# Substitutions in a minibinder against a fungal carboxylic ester hydrolase

A polar protein surface is hard to grip, because hydrogen bonds and salt bridges must compete with water and every charge needs a suitable neighbour. This site on a carboxylic ester hydrolase from leotiomyceta posed that problem to an 82-residue minibinder, mixing basic, acidic and neutral polar side chains with some hydrophobic ones. All structures and outcomes were computed, with a prediction model's scoring of the interface standing in for laboratory measurement.

Target sequence: MQLLTAFASVAALAAAGTCQSITKVSGFNSGPTSLGMYVYVPKTLTKPAPIVVAIHHCQGSAQGYSTETKYMPLADSHGFILIYPNSRSSGGCFDVSSTATLTHNGGGDSQTIANMVTYAVANYGGDANRTFVTGTSSGAMMTNVMVGAYPNVFKAGSVYSGVPDGCFYVSGSTATQDPPGWSNSCANGQTTKTAQAWGDLTRSYYPSYTGARPRMQIWHGTADNTLHYPNYAETMKQWSNVLAVDLSKTTSNSPQSGYTQIIYGNGTTATASLVGYSAAGVGHTVPVHETMDLAFFGIA

Starting binder: MYTKEDVAEVAKLVAEWAPKFAKHGFTELGVELDDEDNDYDFWAASDSDSFGYSSDDYDLLRSFREYLRRVLERLKERRRRR

In silico complex, binder last:
């Protein structure tokens, strides 16, 4: 086992800047799929501690996403656990196309990610009642799936440049195919449904669930040419129906110039059931707003 | 199957390539073993972007060098298109 120890040391040597790095959890082998589990657990932590699951984009990795986002320093200052799922697919994408992944306990990548939360609750003092999920692109699509199929696990989600839950379904795709299925109709913004049809679709993924559903924050750029901008409106319709809330406020230039914020239901930026951000002129992908995510989650 | 010599050679590759990636704002290059599948996870990252790749090639040094070339050429193409 001398070889495995030596390569772990090389990864640490490659890091520049801060000494913070995520750790692969070698004891995680629950499946059902072969995703890798990586964590960042602050040295000082009041337990039980919130959990944030941060899900990388295609052509990415857990290691890369942990560096390209600012969650690790924020975990040290605010006292939460980070989980970074790592895709092993050839393109670095997560599956969101198969019935297995879309369905509660259906045997796909979403179940593996849910099992990572179970592991962190059991092994790191994670708080099952304060667990949150966020992601970019492929990870954004998975964030919608996680919230849809595991509303019992997550209290809120933050979605950067995604598609509606179930939009990416491809007939006949499997949880283990590589590359994962890809819906061109959905990616091109051509899959549209009524709010009721979108809501019914999400509820169908966990039909026996009757509890509270997670709060959602949705971000999308108007110039997105990979997961096209119509997916923003479709995602907002979906969650507005699932959460049974209506548009209540629109604010221009929030949080910054060119962004339009919409709030659904009662509440503020940090407390509302559903918030959307349209980023004028922004392509694939919207830059992550980590501090706003933590405020929305009630961590900061 | 990876050796202490392989670790030393990866460190040399990182040192060789790091200045080239730094010109594009990429400050991390890394290799990690997946001991479950005997695979490698490669990554390159900046404070706003990253690339990752999982390799099942037993020739660590060749596959990592090829990965680094491929990512760097992608970054150079972005600059030429600007």
């Amino acid at each position: 086992m001398q070889l495995l120890t030596a390569f772990a040391s090389v990864a640490a040597l490659a890091a520049a800047g801060t000494c913070q790095s995520i750790t692969k959890v070698s004891g995680f082998n629950s499946g059902p799929t072969s995703l890798g589990m990586y964590v960042y657990v602050p040295k000082t932590l009041t337990k039980p501690a919130p959990i944030v699951v941060a899900i990388h984009h295609c052509q990415g990795s857990a290691q890369g996403y942990s560096t390209e986002t600012k969650y690790m320093p924020l975990a040290d200052s605010h006292g939460f656990i980070l989980i970074y799922p790592n895709s092993r697919s050839s393109g670095g994408c997560f599956d969101v196309s198969s019935t297995a992944t879309l369905t509660h306990n259906g045997g796909g990548d979403s179940q593996t990610i849910a099992n990572m939360v179970t592991y962190a609750v059991a092994n790191y003092g994670g708080d099952a009642n304060r667990t949150f999920v966020t992601g970019t692109s492929s990870g954004a699509m998975m964030t919608n799936v996680m919230v849809g199929a595991y509303p019992n696990v997550f209290k809120a989600g933050s979605v950067y440049s995604g598609v509606p839950d179930g939009c990416f379904y491809v007939s006949g795709s499997t949880a283990t195919q590589d590359p994962p299925g890809w819906s061109n109709s959905c990616a091109n913004g051509q899959t549209t449904k009524t709010a009721q049809a979108w809501g019914d679709l999400t509820r169908s993924y966990y039909p026996s669930y009757t509890g509270a559903r997670p709060r959602m924050q949705i971000w999308h750029g108007t110039a997105d040419n990979t997961l096209h901008y119509p997916n923003y409106a479709e995602t907002m319709k979906q969650w507005s129906n699932v959460l049974a809330v209506d548009l209540s406020k629109t604010t221009s230039n929030s949080p910054q110039s060119g962004y339009t914020q919409i709030i659904y239901g009662n509440g503020t930026t940090a407390t509302a059931s559903l918030v959307g951000y349209s980023a004028a002129g922004v392509g694939h992908t919207v830059p992550v707003h980590e501090t706003m995510d933590l405020a929305f989650f009630g961590i900061a | 199957m990876y050796t202490k010599e392989d670790v030393a050679e990866v460190a040399k590759l990182v040192a060789e390539w790091a200045p080239k990636f730094a010109k594009h704002g990429f400050t991390e290059l890394g290799v990690e073993l997946d001991d479950e599948d005997n695979d490698y996870d490669f990554w390159a990252a900046s404070d706003s972007d990253s690339f990752g790749y999982s390799s099942d090639d037993y020739d660590l040094l060749r596959s990592f060098r090829e990965y680094l070339r491929r990512v760097l050429e992608r970054l150079k193409e972005r600059r030429r298109r600007r």

The starting binder met the target mainly through three strands. Each round altered the best design so far, and substitutions were carried forward only if the variant outranked it.

1. Threonine in place of Ser46, on the binder's second strand, ranked worse than the starting design. Serine had only grazed the target's Thr67 and Glu68, and the variant could not be placed confidently. The added methyl group may have been hard to accommodate, although such faint contacts offered little evidence.

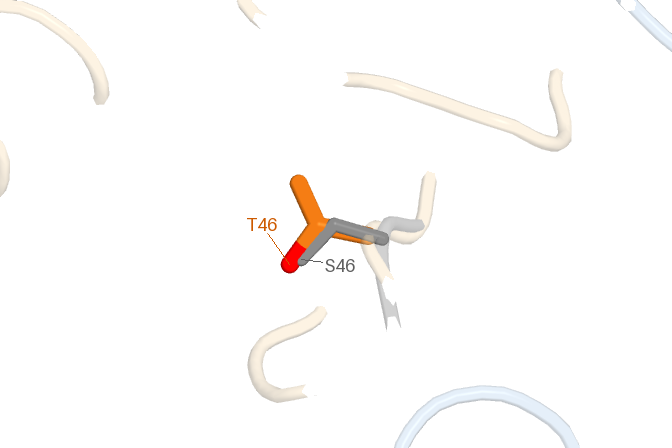
Threonine (orange) in place of the binder's Ser46 (gray), with no target residue near enough to be drawn in blue. Here and below, any dashes link polar atoms that lie close in one sampled model; some don't hold up in repeat predictions, and the text doesn't count them.

2. Valine in place of Met1, at the binder's amino terminus, ranked far lower. Methionine had made no lasting contact with the target, yet the predicted complex became unreliable. The contacts did not explain this loss.

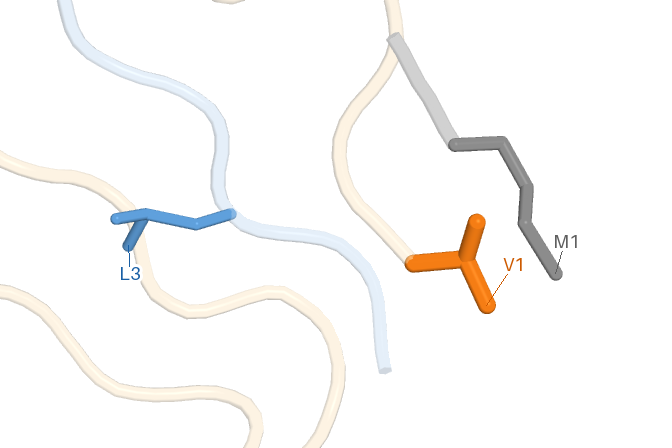
Valine in place of the binder's Met1, with the target's Leu3.

3. Glutamate in place of Asp39, on the second strand, was inferior by the score. Aspartate had formed a salt bridge with the target's Arg88, whereas the variant had no dependable pose. Since the charge was unchanged, the extra methylene group perhaps fitted poorly in this design's arrangement.

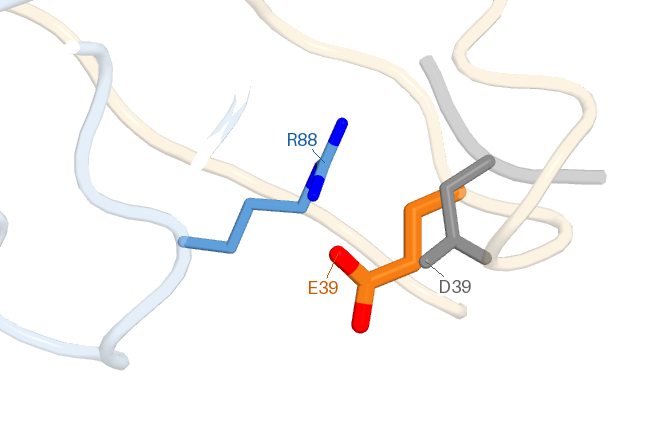
Glutamate in place of the binder's Asp39, with the target's Arg88.

4. Threonine in place of Glu28, on the first strand, together with valine in place of Leu61, in the second helix, ranked better, and both were kept. Glu28 had rested against the target's Thr67 and hydrogen-bonded to it; threonine retained the contact without the bond. Neither residue at position 61 steadily touched the target. The binder shifted, so that its Asp37 and Asp39 gained salt bridges to the target's Lys24, and its Ser54 a hydrogen bond to the target's Asn86. Meanwhile its Glu32 stopped leaning on the target's Tyr38, and its Asp34 lost a bridge to the target's Arg88. The new seating may have matched the charges better, but neither substitution could be credited alone.

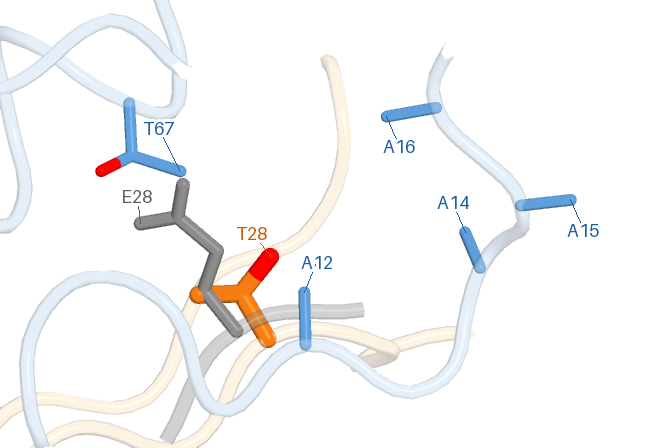
Threonine in place of the binder's Glu28, with the target's Ala12, Ala14, Ala15, Ala16 and Thr67.

5. With glutamate in place of Asp34, on the first strand, the variant ranked far worse than the best design so far. Aspartate had paired with the target's Lys24, and lengthening it left the binder's placement uncertain. This suggested that reach mattered here as well as charge.

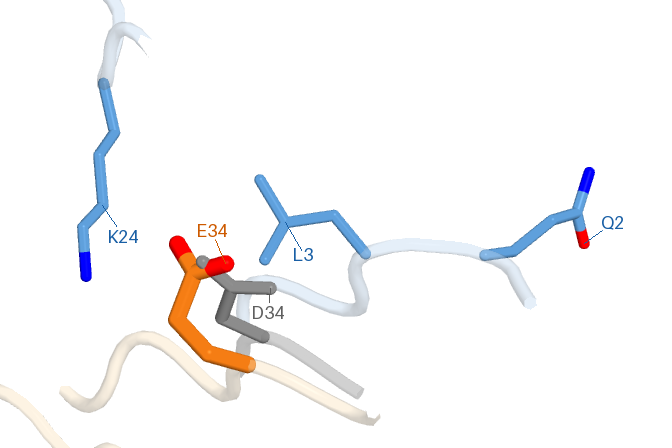
Glutamate in place of the binder's Asp34, with the target's Gln2, Leu3 and Lys24.

6. Glutamate in place of Lys23, in the binder's first helix, ranked about the same and was not kept. Neither side chain held a steady contact with the target. The pose moved, adding a backbone hydrogen bond between the binder's Thr27 and the target's Ser9, but the charge reversal brought no evident benefit.

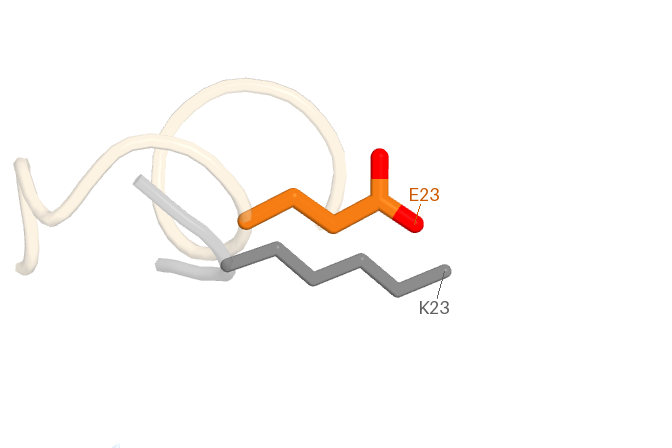
Glutamate in place of the binder's Lys23, with no target residue close enough to show.

7. Threonine in place of Ser54, on the third strand, was superior by the score and was carried forward. The hydrogen bond to the target's Asn86 survived. Elsewhere, the binder's Asp41 settled against the target's Tyr38 and Gln63, and the binder's Trp43 gained a hydrogen bond to the target's Thr67. Threonine keeps serine's hydroxyl and favors strand conformations, so it may have steadied the sheet.

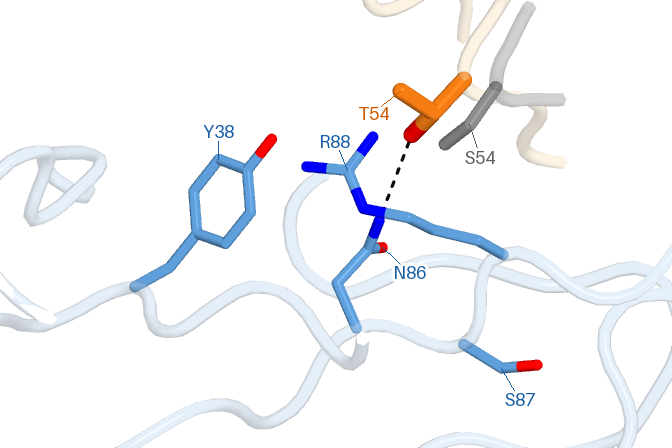
Threonine in place of the binder's Ser54, with the target's Tyr38, Asn86, Ser87 and Arg88.

8. Threonine in place of Ser46, now tried on the updated binder, ranked far lower. Serine again had only brushed the target's Thr67 and Glu68, and again no trustworthy complex emerged. Losses in two backgrounds suggested that this position disfavored branching, despite threonine's general affinity for strands.

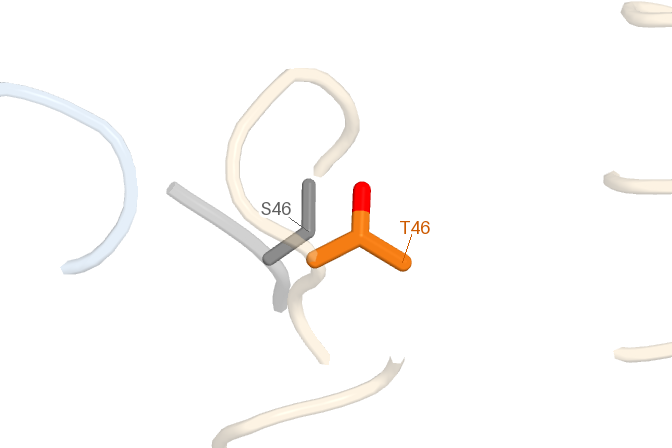
Threonine in place of the binder's Ser46, laid onto the earlier design's pose, with no target residue near enough to draw.

9. Tyrosine in place of Leu29, on the first strand, was far inferior by the score. Leucine had had no stable target contact, and tyrosine merely skimmed the target's Ala6. The binder moved: its Glu-free acidic pair on the second strand rearranged, with Asp39 coming against the target's Arg88 while Asp41 lost its hydrogen bond to the target's Tyr38 and its close fit against that residue and Gln63. The bulky ring probably did its harm indirectly, by changing how the sheet sat.

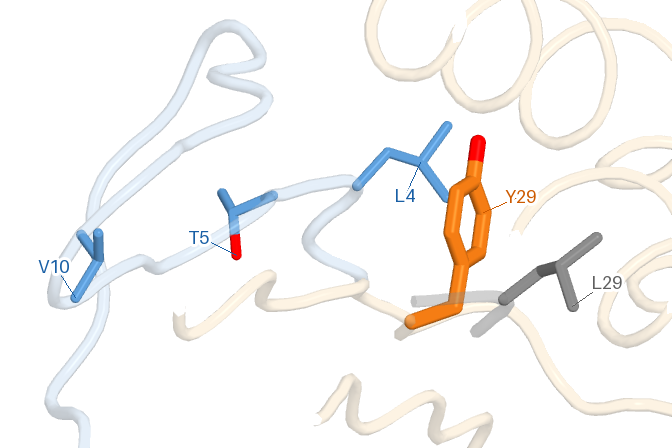
Tyrosine in place of the binder's Leu29, with the target's Leu4, Thr5 and Val10.

10. Glutamine in place of Phe51, on the third strand, left the ranking essentially unchanged, so phenylalanine stayed. Both residues made only glancing contact with the target's Gln59, which suggested that the aromatic ring contributed little in this design.

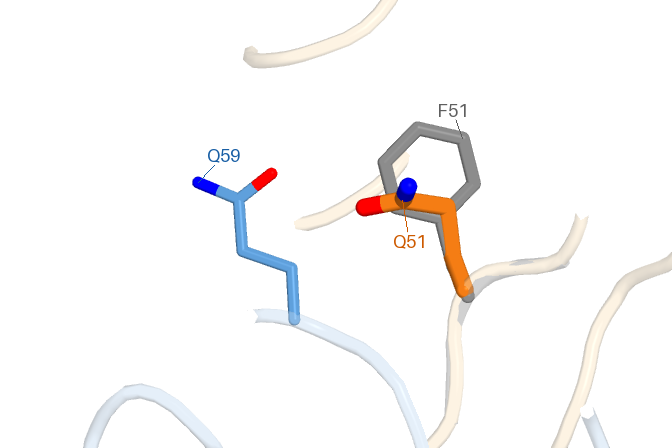
Glutamine in place of the binder's Phe51, with the target's Gln59.

11. Threonine in place of Asp41, on the second strand, ranked far worse. Aspartate had hydrogen-bonded to the target's Tyr38 and nestled against it and Gln63; threonine scarcely reached the target's Tyr38, Ser61 and Asn86. The binder's Trp43 also lost its bond to the target's Thr67. New contacts from the binder's Glu32 and Asp49, to the target's Tyr38 and Glu68 respectively, did not compensate. A carboxylate positioned to accept the tyrosine's hydrogen bond appeared important.

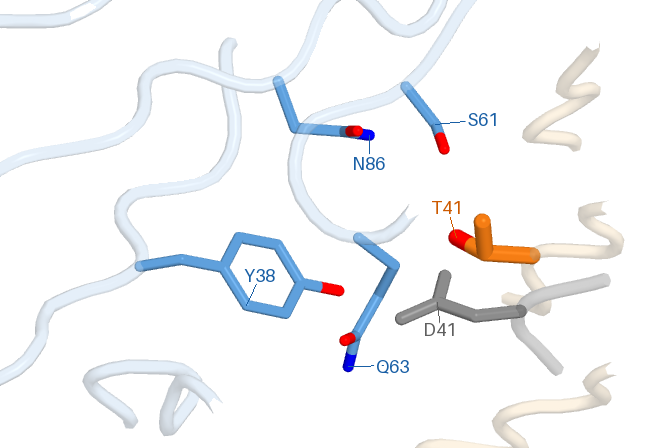
Threonine in place of the binder's Asp41, with the target's Tyr38, Ser61, Gln63 and Asn86.

12. Serine in place of Asp47, in the loop between the second and third strands, ranked lower. Both residues touched the target's Glu68 and Lys70 only lightly, and the binder's Asp49 even gained a backbone hydrogen bond to that glutamate. The contacts left the decline unexplained.

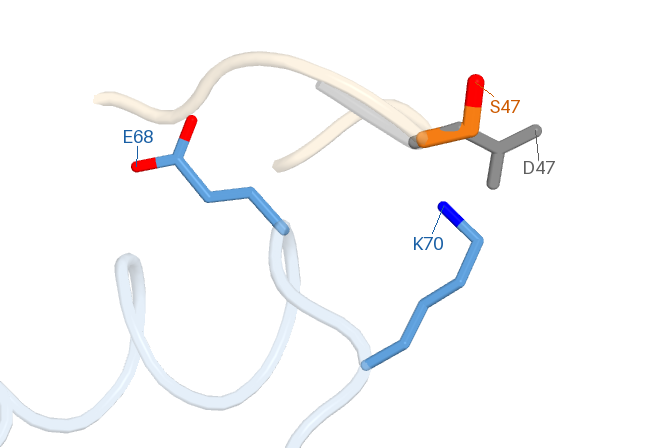
Serine in place of the binder's Asp47, with the target's Glu68 and Lys70.

13. Glutamate in place of Asp39, repeated on the best design so far, ranked higher and was retained. Like aspartate, it bridged the target's Lys24 and Arg88. The gains lay along the first strand, where the binder's Leu29 and Val31 formed backbone-to-backbone hydrogen bonds with the target's Ala8 and Ala6, and the binder's Glu32 bonded to the target's Thr5. The longer side chain may have preserved both bridges while letting that strand pair with the target. This substitution had lost in round 3, when position 39 bridged only Arg88, so its value apparently depended on the intervening changes.

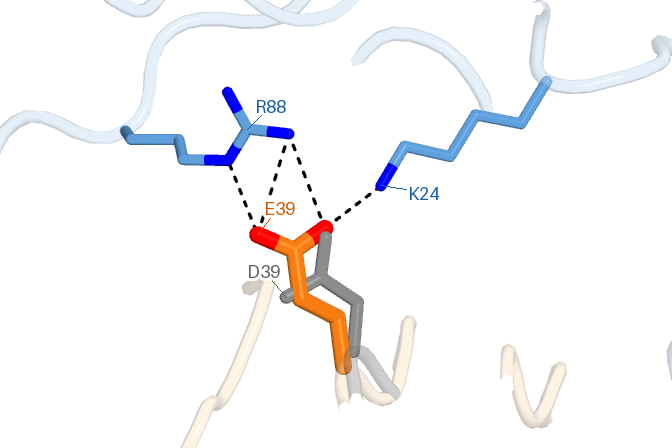
Glutamate in place of the binder's Asp39, with the target's Lys24 and Arg88.

14. Arginine in place of Asp47, glycine in place of Ser48 and tyrosine in place of Phe51 were together superior by the score, and all were kept. The two loop positions had previously made only marginal contact. Arg47 now formed a salt bridge with the target's Glu290, hydrogen-bonded to the backbone of the target's Glu68, and lay against the target's Lys70 despite their like charges. Gly48 bonded backbone to backbone with Glu68, while Tyr51 rested on the target's Gln59, as phenylalanine by then had. The binder's Asp49 exchanged a like-charge encounter with Glu68 for a backbone hydrogen bond, and its Ser50 bonded to the target's His57. Contacts from the binder's Asp34 and Glu36 to the target's Leu3 and Met1 disappeared. Arginine's reach and glycine's flexibility plausibly fitted the loop to this acidic patch, though no substitution was tested alone.

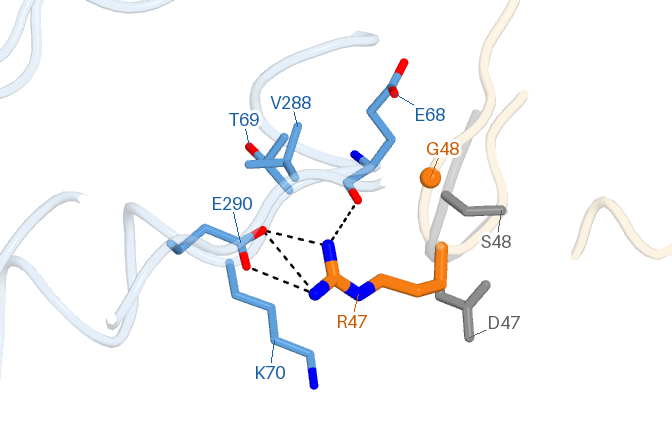
Arginine and glycine in place of the binder's Asp47 and Ser48, with the target's Glu68, Thr69, Lys70, Val288 and Glu290.

15. Glutamate in place of Asp37, in the loop after the first strand, ranked about level and was not adopted. Aspartate had lain against the target's Lys24 in a salt bridge; glutamate bridged both Lys24 and Arg88 but gave up that close fit. The binder's Ser50 also gained a bond to the backbone of the target's Gly64. The additions may simply have offset the lost packing.

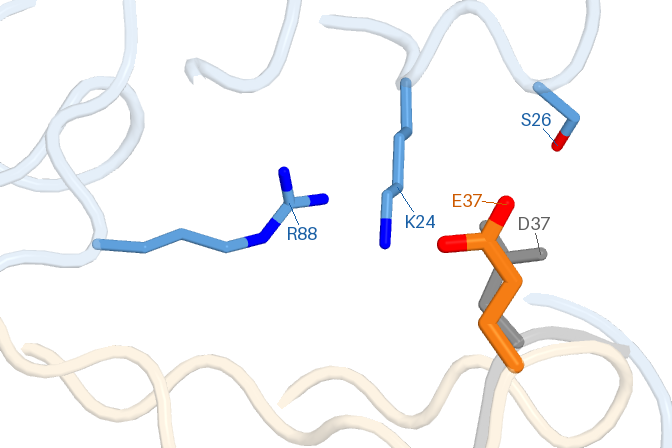
Glutamate in place of the binder's Asp37, with the target's Lys24, Ser26 and Arg88.

The best design overall came from round 14 and carried Thr28, Glu39, Arg47, Gly48, Tyr51, Thr54 and Val61. It ranked far better than the start, and its interface was predicted with confidence.

Final binder: MYTKEDVAEVAKLVAEWAPKFAKHGFTTLGVELDDEDNEYDFWAASRGDSYGYTSDDYDLVRSFREYLRRVLERLKERRRRR

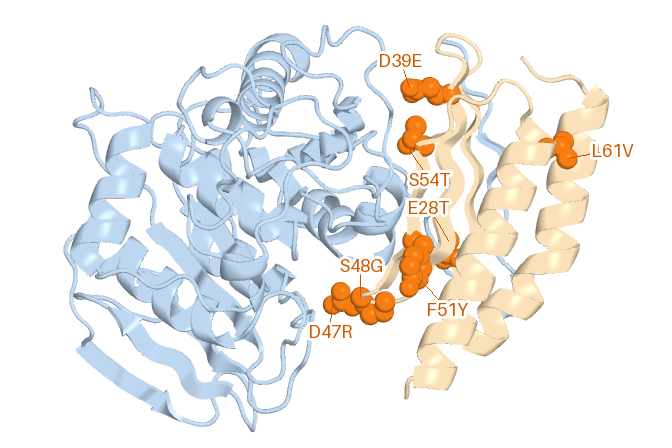
The whole final complex, with the target pale blue, the binder pale orange and the side chains that differ from the start as orange spheres.

For this target, the predictions favored acidic binder residues facing the target's Lys24 and Arg88: aspartate at 34, either acid at 37 and, in the later pose, glutamate at 39. In the sheet, they favored Asp41 against the target's Tyr38 and Gln63, and threonine at 54 bonding to the target's Asn86. The binder's Thr28, Trp43 and Ala45 gathered around the target's Thr67, while backbone bonds joined binder positions 31, 33 and 52 to the target's Ala6, Leu4 and Gln59. Near the target's Glu68 and Glu290, the preferred loop held arginine and glycine at 47 and 48, introduced along with Tyr51. The predictions argued against threonine at binder positions 41 or 46, glutamate at 34, tyrosine at 29 and valine at 1.